Editing an antibody Fv against an AlpA family regulator

The target was an AlpA family transcriptional regulator from Desulfovibrionaceae. Its site was a mostly helical surface, with adjoining loops and a short stretch of strand, rich in arginine and lysine.

Target sequence: MHVDAYADLEKTLPPILSRTEVPKLTGGLISAGRLANLDCEGKGPRRITLGRKVGYTRADFIAWMRSRGGQSEAEG

Starting Fv: VH: QVQLQESGPGLVKPSQTLSLTCSFSGFSLSDYSYALGWIRQPSGKGLEWLAHIEGDDTTYYNPSLKSRLTISKDTSKNQVSLKITSVTAADTAVYFCAHKDLDVLTFDYWGQGTLVTVSS VL: DIQMTQSTSSLSASVGDRVTITCRASQSINNHLNWYQQKPGKAVKLLIYYASNLESGVPSRFSGSGSGTDYTLTISSLQQEDFATYFCQQVHRQPTTFGQGTKLEIK

This is the structural model for those sequences.
Amino acid sequence: MHVDAYADLEKTLPPILSRTEVPKLTGGLISAGRLANLDCEGKGPRRITLGRKVGYTRADFIAWMRSRGGQSEAEG
Amino acid sequence: QVQLQESGPGLVKPSQTLSLTCSFSGFSLSDYSYALGWIRQPSGKGLEWLAHIEGDDTTYYNPSLKSRLTISKDTSKNQVSLKITSVTAADTAVYFCAHKDLDVLTFDYWGQGTLVTVSS
Amino acid sequence: DIQMTQSTSSLSASVGDRVTITCRASQSINNHLNWYQQKPGKAVKLLIYYASNLESGVPSRFSGSGSGTDYTLTISSLQQEDFATYFCQQVHRQPTTFGQGTKLEIK
């Protein structure tokens, strides 16, 4: 089943997201701190850096959300 | 320019609730780049992280103390508070408030600390 | 929890010495390690983040290195104001934990 729950989000996200903007851009689905902890564990989206700031391309962030997200169905 | 100041009761009796307040200036906790946290140090011992709160109200607690801790913020007063219930002598420590950078995961600014003694 | 060990609790050194302070993690932390300086009666100061990056305003005589489980803080030429206690901190996995500290004293 190909359910694209993130299609509308993909249209509205900027081409590059800063980590600290993610809560506002996702309606609070993931906090900046949670994302930072996941990144440290190697479980976050592919990241980019500019100086001390951390961010993600829209494509990498959406792909990551799809890989972690699921609909309320059987979990594997 | 970031400034942090802890205030606390100084002396607390066992079984009571310890309440701490951090007053801050030079940054906004509504800015999702930062968090404010509490770290303590018993006399002659190492540092122990207790809790922190982020700009979107997400809270994190040290699991070894989680059932006893409550962190909250009041952005209108530029204050963050920590409560520790059911205190014992083991809770005697200097308590620090610290500013956390969420991009690089550092406590880059600290208050001077406030001593809390738990004693009958 | 990841335990951080600073095996040396106290070091004696003289002004001008090169000093190395070590920190070992109980598991690999992929350079997610910070160094802090603490002096009595003063706010704790961040020195190094991500194992080797110098915090703004920290003198260049401080440096950090290491990988995996083993990390070091080096002071290349010790100054009078560097006598303090130094802590490492891992930020690889919650809960964040600190080493026990290494006190650097005048010889």
């Amino acid at each position: 089943m190909h359910v694209d729950a993130y299609a509308d989000l993909e249209k509205t996200l900027p081409p590059i997201l800063s980590r600290t903007e993610v809560p506002k851009l996702t309606g609070g689905l993931i906090s900046a701190g949670r994302l930072a902890n996941l990144d440290c564990e190697g479980k976050g989206p592919r990241r980019i850096t500019l100086g001390r700031k951390v961010g993600y391309t829209r494509a990498d962030f959406i792909a990551w959300m799809r890989s972690r997200g699921g609909q309320s169905e059987a979990e594997g | 320019q970031v400034q942090l100041q802890e205030s606390g009761p100084g002396l607390v009796k066992p079984s009571q609730t310890l309440s701490l307040t951090c007053s801050f200036s030079g940054f906004s906790l509504s800015d999702y780049s930062y968090a404010l946290g509490w770290i303590r140090q018993p006399s002659g011992k190492g540092l122990e992280w207790l809790a922190h709160i982020e700009g979107d109200d997400t809270t994190y607690y040290n699991p070894s103390l989680k059932s006893r801790l409550t962190i909250s913020k009041d952005t209108s007063k530029n204050q963050v508070s920590l409560k520790i219930t059911s205190v014992t002598a083991a809770d005697t420590a200097v308590y620090f408030c610290a500013h956390k950078d969420l991009d690089v995961l550092t406590f880059d600014y600290w208050g001077q600390g406030t001593l809390v003694t738990v004693s009958s | 929890d990841i335990q951080m060990t600073q095996s040396t609790s106290s070091l004696s050194a003289s002004v001008g010495d090169r000093v190395t302070i070590t920190c070992r993690a109980s598991q690999s932390i992929n350079n997610h390690l910070n160094w802090y300086q603490q002096k009595p009666g003063k706010a704790v100061k961040l020195l190094i983040y991500y194992a080797s990056n110098l915090e703004s305003g920290v003198p260049s005589r401080f440096s950090g290195s290491g990988s995996g489980t083993d990390y070091t803080l080096t002071i290349s030429s010790l100054q009078q104001e560097d006598f303090a206690t130094y802590f490492c901190q891992q930020v690889h996995r919650q809960p964040t934990t600190f080493g026990q500290g290494t006190k650097l004293e005048i010889k």

All structures and binding effects here came from a model that predicted each complex and scored its interface; nothing was measured. Numbering runs sequentially along each chain and follows no antibody scheme. Binder residues are marked VH or VL, and unmarked residues belong to the target.

In the starting model, CDR-H3 lay against Arg19, Ala36 and the stretch from Arg52 to Val54. CDR-H1 covered Thr20, Pro23 and Lys24, while CDR-H2 met Ser31, Gly33 and Arg34, and VL reached Asn37, Cys40 and Arg52. At each step a script edited the best design so far, the incumbent, and the edits were carried forward only if the variant beat it.

The first step was VH Asp31Thr/Thr106Ser. The aspartate, in CDR-H1, had no lasting contact with the target, and the threonine, in CDR-H3, only grazed Arg52. The variant scored about level with the starting design, which remained the incumbent. The new residues were just as peripheral as the old ones. Elsewhere, VH Glu54 gained a hydrogen bond to Ser31 and VH Leu102 settled against Ala32, without evident benefit.

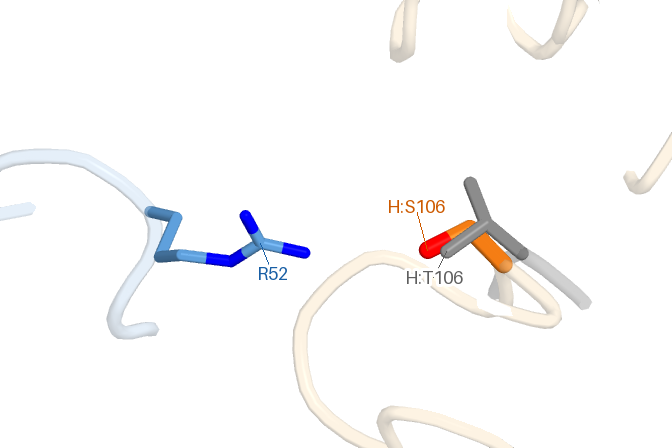
VH Thr106Ser is shown beside Arg52, with the old side chain in gray, the new one in orange and the target in blue. Throughout, dashed lines are the polar contacts of just the one model drawn; the discussion ignores those that don't recur across predictions.

Next came VH Lys100Leu, at a CDR-H3 lysine that did not consistently touch the target. Predicted binding was essentially unchanged, and the edit was dropped. The leucine found no partner either. Removing a positive charge can help against a basic surface, but this one probably sat too far away to matter.

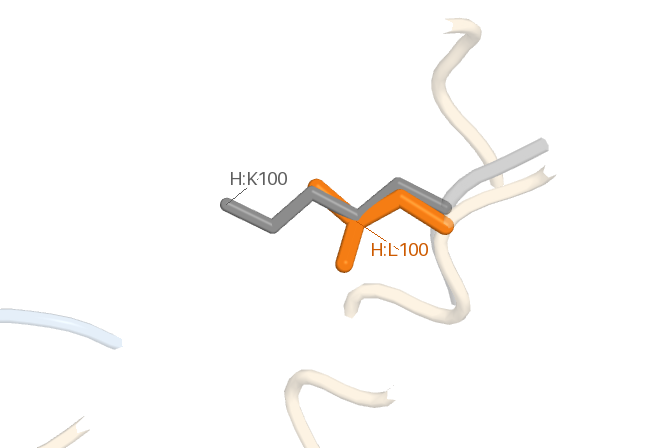
VH Lys100Leu is shown with no target residue near enough to draw.

The third step, VH Leu102Gln/Asp103Ile, changed the middle of CDR-H3. Both original residues hydrogen-bonded to Arg19 through their backbones. The aspartate also lay against Lys53, formed a salt bridge with it and hydrogen-bonded to the backbone of Val54. By the model, this variant was far less likely to bind, and it was discarded. It could not be placed reliably on the target, so there were no new contacts to read. Losing the carboxylate was a plausible cause, although this step could not separate the two edits.

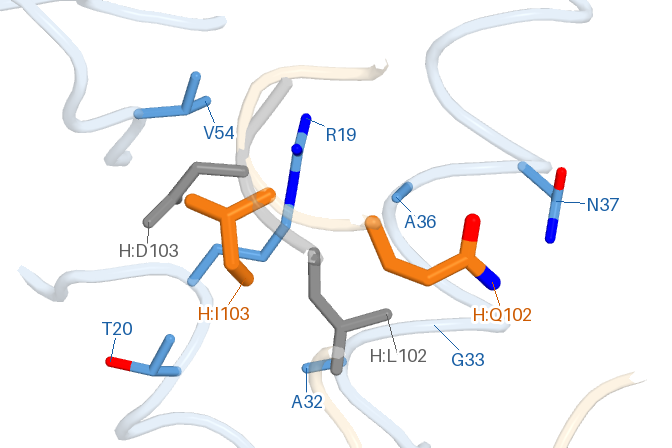
VH Leu102Gln/Asp103Ile is shown among target residues including Arg19, Thr20, Ala36 and Val54.

In CDR-H2, VH Thr58Leu/Tyr60Asn replaced a threonine that rested on Ser31 and a tyrosine that hydrogen-bonded to Ser31 and the backbone of Arg34. The pair underperformed badly in silico and was not kept. Again the model found no trustworthy arrangement of the complex. Removing an aromatic ring while enlarging its neighbor may have spoiled the fit around Ser31, but either edit could have been responsible.

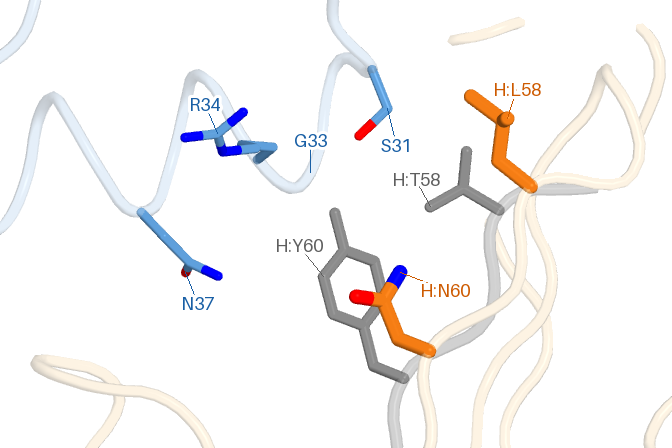
VH Thr58Leu/Tyr60Asn is shown with target Ser31, Gly33, Arg34 and Asn37.

Step five was VH Ser33Ala/Val104Thr, at a CDR-H1 serine that touched Thr20 and a CDR-H3 valine that leaned on Arg52. Together the edits were predicted to stabilize the complex, and the variant became the incumbent. Both new side chains kept the same partners, while VH Asp108 gained a salt bridge to Arg52 and VL Arg93 came into contact with Glu41. These conservative changes may have let the Fv seat itself better, though neither could be credited alone.

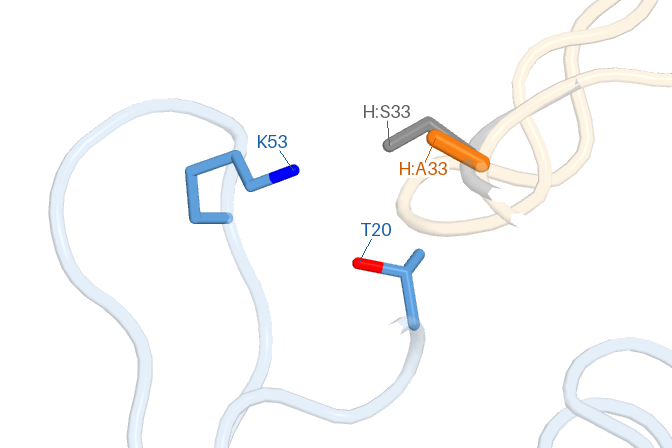
VH Ser33Ala is shown with target Thr20 and Lys53.

VH Asp103Trp then changed only the aspartate that engaged Arg19, Lys53 and Val54. The result was expected to be a much weaker binder, so the incumbent stood. No dependable binding mode emerged. Tryptophan cannot pair with the charge of Lys53, and its bulk was probably hard to accommodate against the strand.

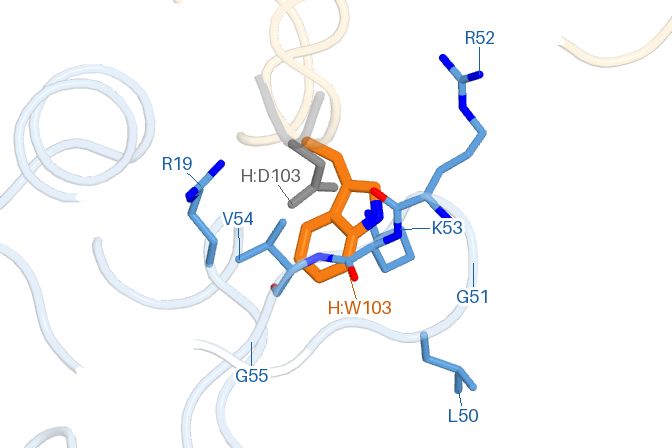
VH Asp103Trp is laid onto the earlier design's pose, with target Arg19 and the stretch from Leu50 to Gly55.

The seventh step, VH Leu105Ile, altered the CDR-H3 residue resting against Ala36. The score hardly moved, and leucine stayed. Isoleucine kept the Ala36 contact, although VL Arg93 lost touch with Glu41. This small hydrophobic spot seemed indifferent to where the side chain branched.

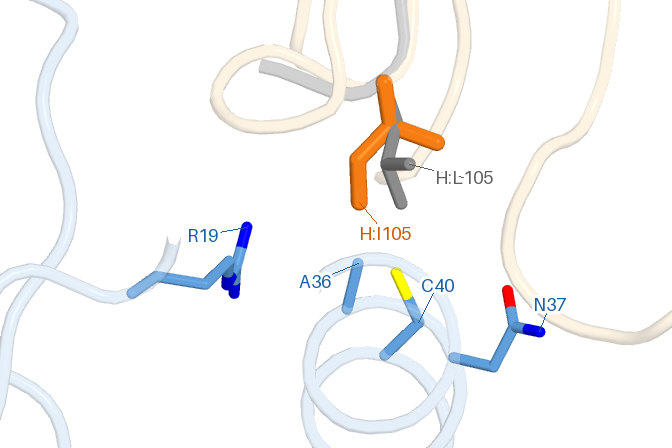
VH Leu105Ile is shown with target Arg19, Ala36, Asn37 and Cys40.

VH Tyr60Trp followed, at the CDR-H2 tyrosine that in the incumbent hydrogen-bonded to the backbone of Arg34. This variant was superior by the score and took over as incumbent. The tryptophan lay against Arg34 without that hydrogen bond, and the contact between VL Gln94 and Asn37 disappeared. A broader ring apparently offered enough packing to outweigh both losses, suggesting that aromatic surface mattered more here than the tyrosine hydroxyl.

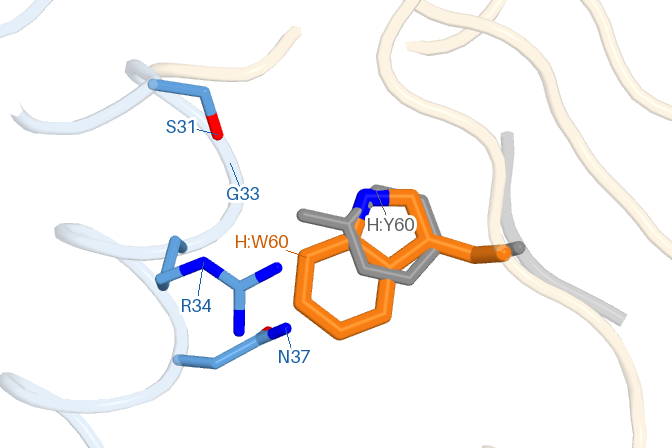
VH Tyr60Trp is shown with target Ser31, Gly33, Arg34 and Asn37.

Step nine moved to CDR-L1 with VL His32Ile. The histidine touched Cys40 and hydrogen-bonded to Arg47. The edit was predicted to destabilize the complex severely and was rejected. Isoleucine still touched Cys40 but made no hydrogen bond. VL Gln94 regained Asn37, while VL Arg93 ended up near the like charge of Lys43. The position seemed to need a polar side chain able to hydrogen-bond, and the new repulsion may have added to the cost.

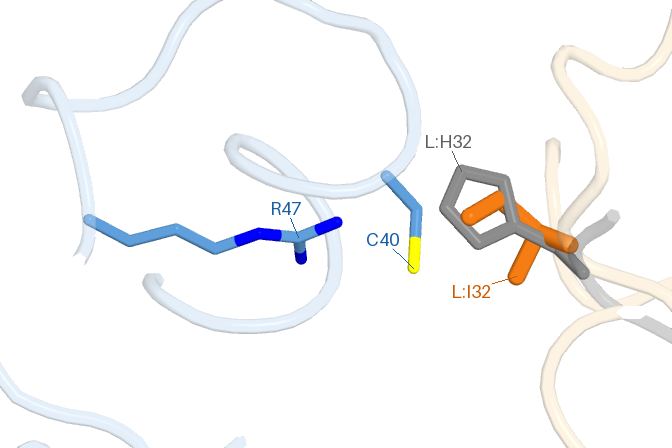
VL His32Ile is shown with target Cys40 and Arg47.

In CDR-L2, VL Glu55Leu replaced a glutamate that formed a salt bridge with Arg52. By the score it was inferior to the incumbent, so the glutamate stayed. Leucine made only glancing contact with Arg52, and VH Asp101 lost its own salt bridge to that arginine. The acidic residues of the two chains probably held Arg52 in place together, so that removing one disturbed another.

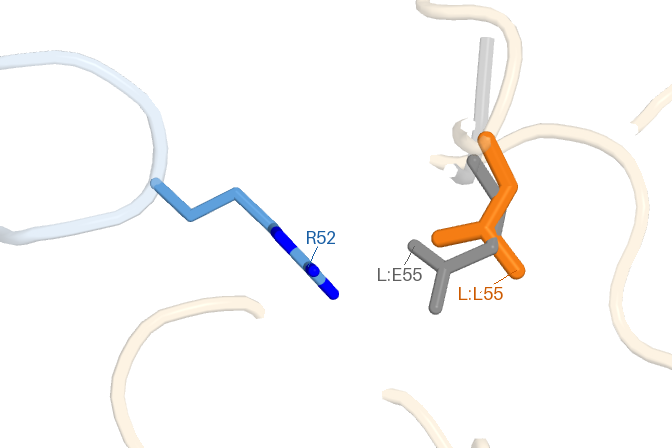
VL Glu55Leu is shown with target Arg52.

The eleventh step was VH Ala33Gln/Thr106Gln, where the alanine sat against Thr20 and the threonine brushed Arg52. The model rated this variant much less likely to bind, and it was set aside. Its position on the target was too uncertain to assign contacts. Glutamine may have been too large for a spot beside Thr20 that had accepted serine and alanine, but the CDR-H3 edit could also have contributed.

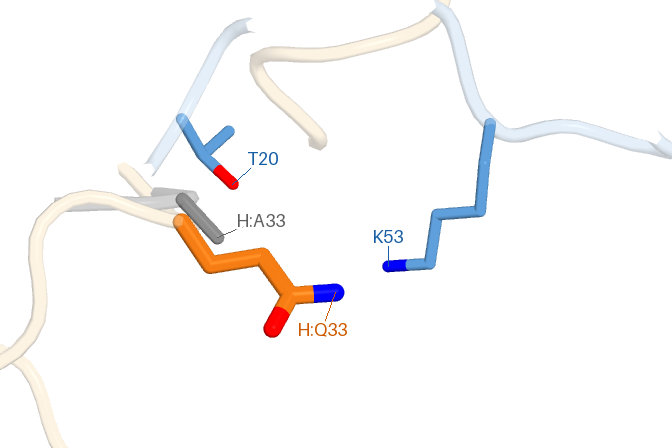
VH Ala33Gln is shown with target Thr20 and Lys53.

VL His32Asn returned to the histidine that contacted Cys40 and hydrogen-bonded to Arg47. It outperformed the incumbent in silico and was carried forward. Asparagine gave up the Arg47 bond but stayed against Cys40 and added a hydrogen bond to its backbone. The Arg47 bond was therefore dispensable. What likely distinguished asparagine from isoleucine was a compact polar group that could find another partner.

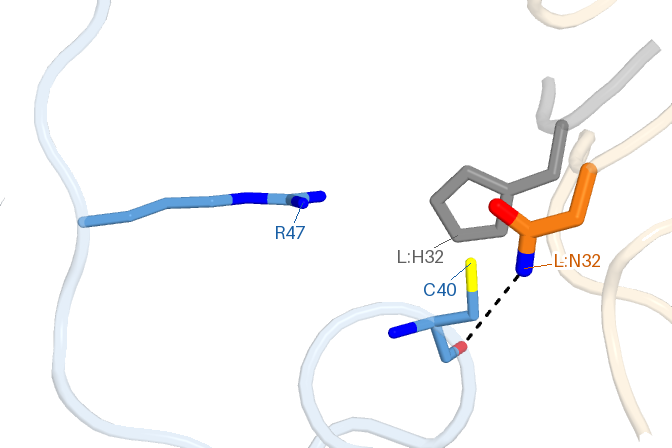
VL His32Asn is shown with target Cys40 and Arg47.

Step thirteen, VH Asp103Thr, put a small polar residue in place of the aspartate that bridged to Lys53 and bonded with Arg19 and Val54. A far weaker binder was expected from this edit, and it was dropped. The model could not settle on a placement for the Fv. Because threonine is close to aspartate in size, bulk alone was a poor explanation for the losses at this position. Isoleucine, tryptophan and threonine all lack the carboxylate, which was most likely the essential feature.

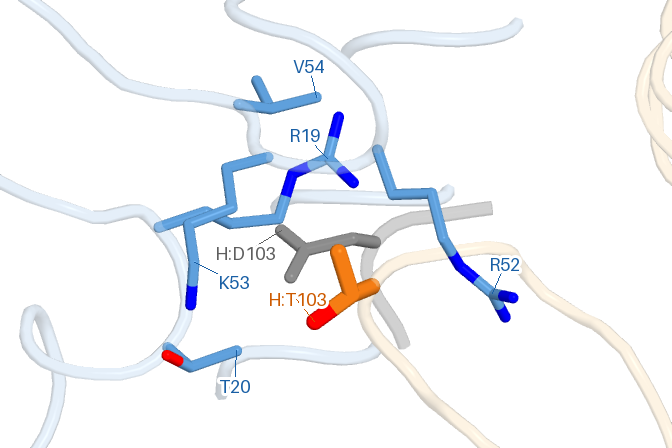
VH Asp103Thr is shown with target Arg19, Thr20, Arg52, Lys53 and Val54.

The next step edited both chains, as VH Asp108Gly/VL Asn32Arg. The CDR-H3 aspartate formed a salt bridge with Arg52, and the asparagine touched Cys40 and bonded to its backbone. The combination was far inferior by the score, leaving the incumbent in place. Glycine had no persistent target contact. The arginine kept touching Cys40 and gained a salt bridge to Asp39, but it lacked the backbone bond and sat close to positively charged Arg47. VH Glu54 also lost its hydrogen bond to Ser31. The new salt bridge apparently could not offset the repulsion and lost bonds, though the blame could not be divided between the edits.

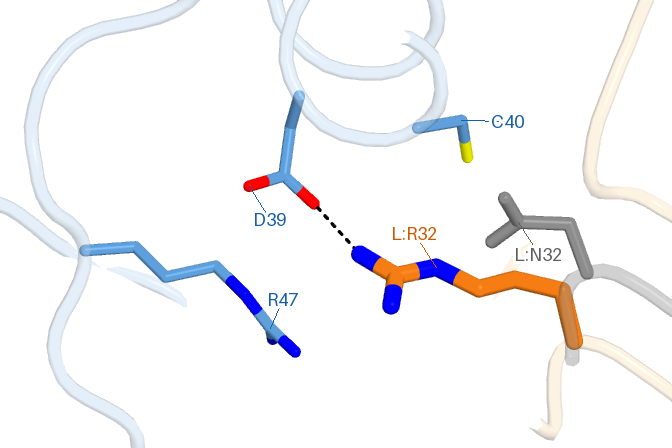
VL Asn32Arg is shown with target Asp39, Cys40 and Arg47.

VL Tyr50Asp changed a CDR-L2 tyrosine that only skimmed Arg47. The variant performed about as well as the incumbent in silico and was not adopted. The aspartate made no regular contact with the target. Its charge suited Arg47, but the short side chain presumably could not reach it.

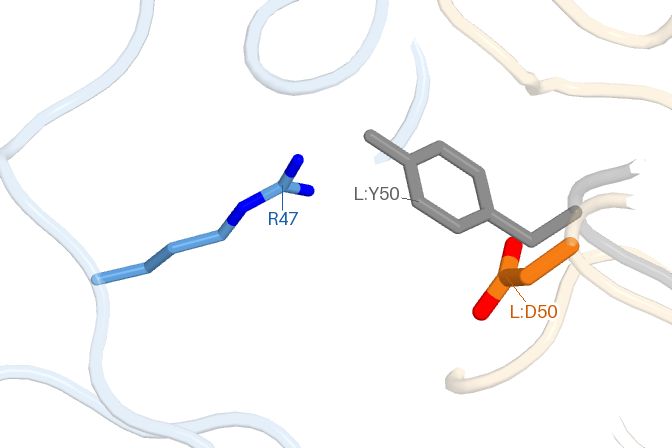
VL Tyr50Asp is shown with target Arg47.

In CDR-L1, VL Asn30Leu replaced an asparagine in marginal contact with Cys40. The edit was predicted neither to stabilize nor to destabilize the complex appreciably, and the incumbent held. Leucine touched Cys40 just as lightly, as might be expected at the rim of an interface.

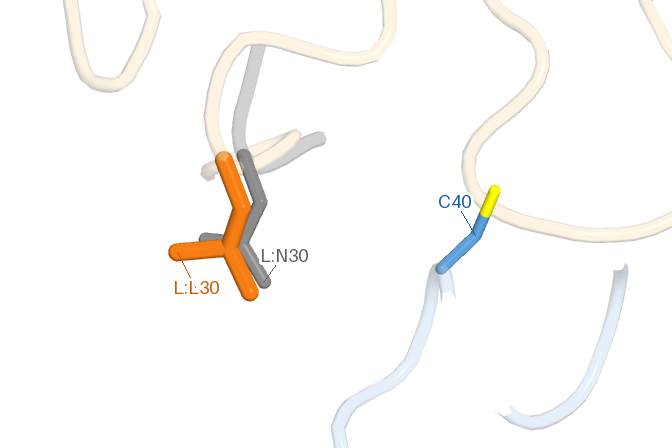
VL Asn30Leu is shown with target Cys40.

The best design overall was the one from step twelve, carrying VH Ser33Ala/Tyr60Trp/Val104Thr and VL His32Asn. It was expected to be a much stronger binder than the starting Fv, and its interface was modelled with confidence.

Final Fv: VH: QVQLQESGPGLVKPSQTLSLTCSFSGFSLSDYAYALGWIRQPSGKGLEWLAHIEGDDTTWYNPSLKSRLTISKDTSKNQVSLKITSVTAADTAVYFCAHKDLDTLTFDYWGQGTLVTVSS VL: DIQMTQSTSSLSASVGDRVTITCRASQSINNNLNWYQQKPGKAVKLLIYYASNLESGVPSRFSGSGSGTDYTLTISSLQQEDFATYFCQQVHRQPTTFGQGTKLEIK

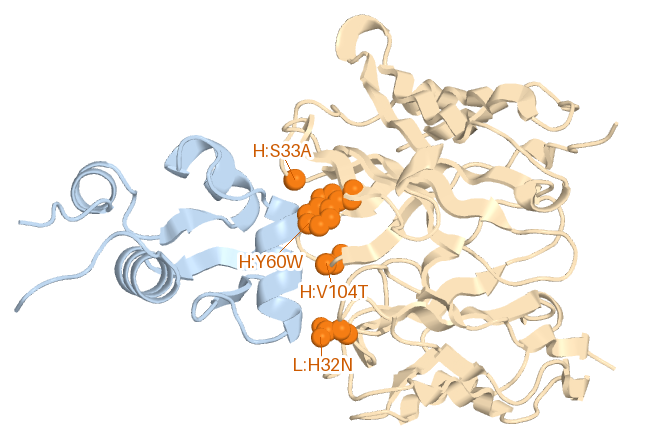
The whole final complex is shown with the target in pale blue, the binder in pale orange and the side chains that differ from the start as orange spheres.

Taken together, the predictions favored acidic side chains placed directly against the target's basic residues. The clearest case was VH Asp103, which paired with Lys53 and bonded to the backbone of Val54. Arg52 was held by VH Asp101, VH Asp108 and VL Glu55, with VH Thr104 alongside. Making the binder more negative where it had little contact, at VH 100 or VL 50, brought no predicted gain.

Around that charged center, the model preferred a broad aromatic ring at VH 60 against Arg34 and a compact hydrogen-bonding residue at VL 32 against Cys40. The best design also had a small residue at VH 33 beside Thr20 and a salt bridge from VL Arg93 to Glu41, while either leucine or isoleucine served at VH 105 over Ala36. The predictions argued against removing the carboxylates facing Arg52 and Lys53 and against a hydrophobic residue at VL 32. On the weaker evidence of paired edits, they also discouraged a long side chain at VH 33, a small one at VH 60, and a positive charge at VL 32 next to Arg47.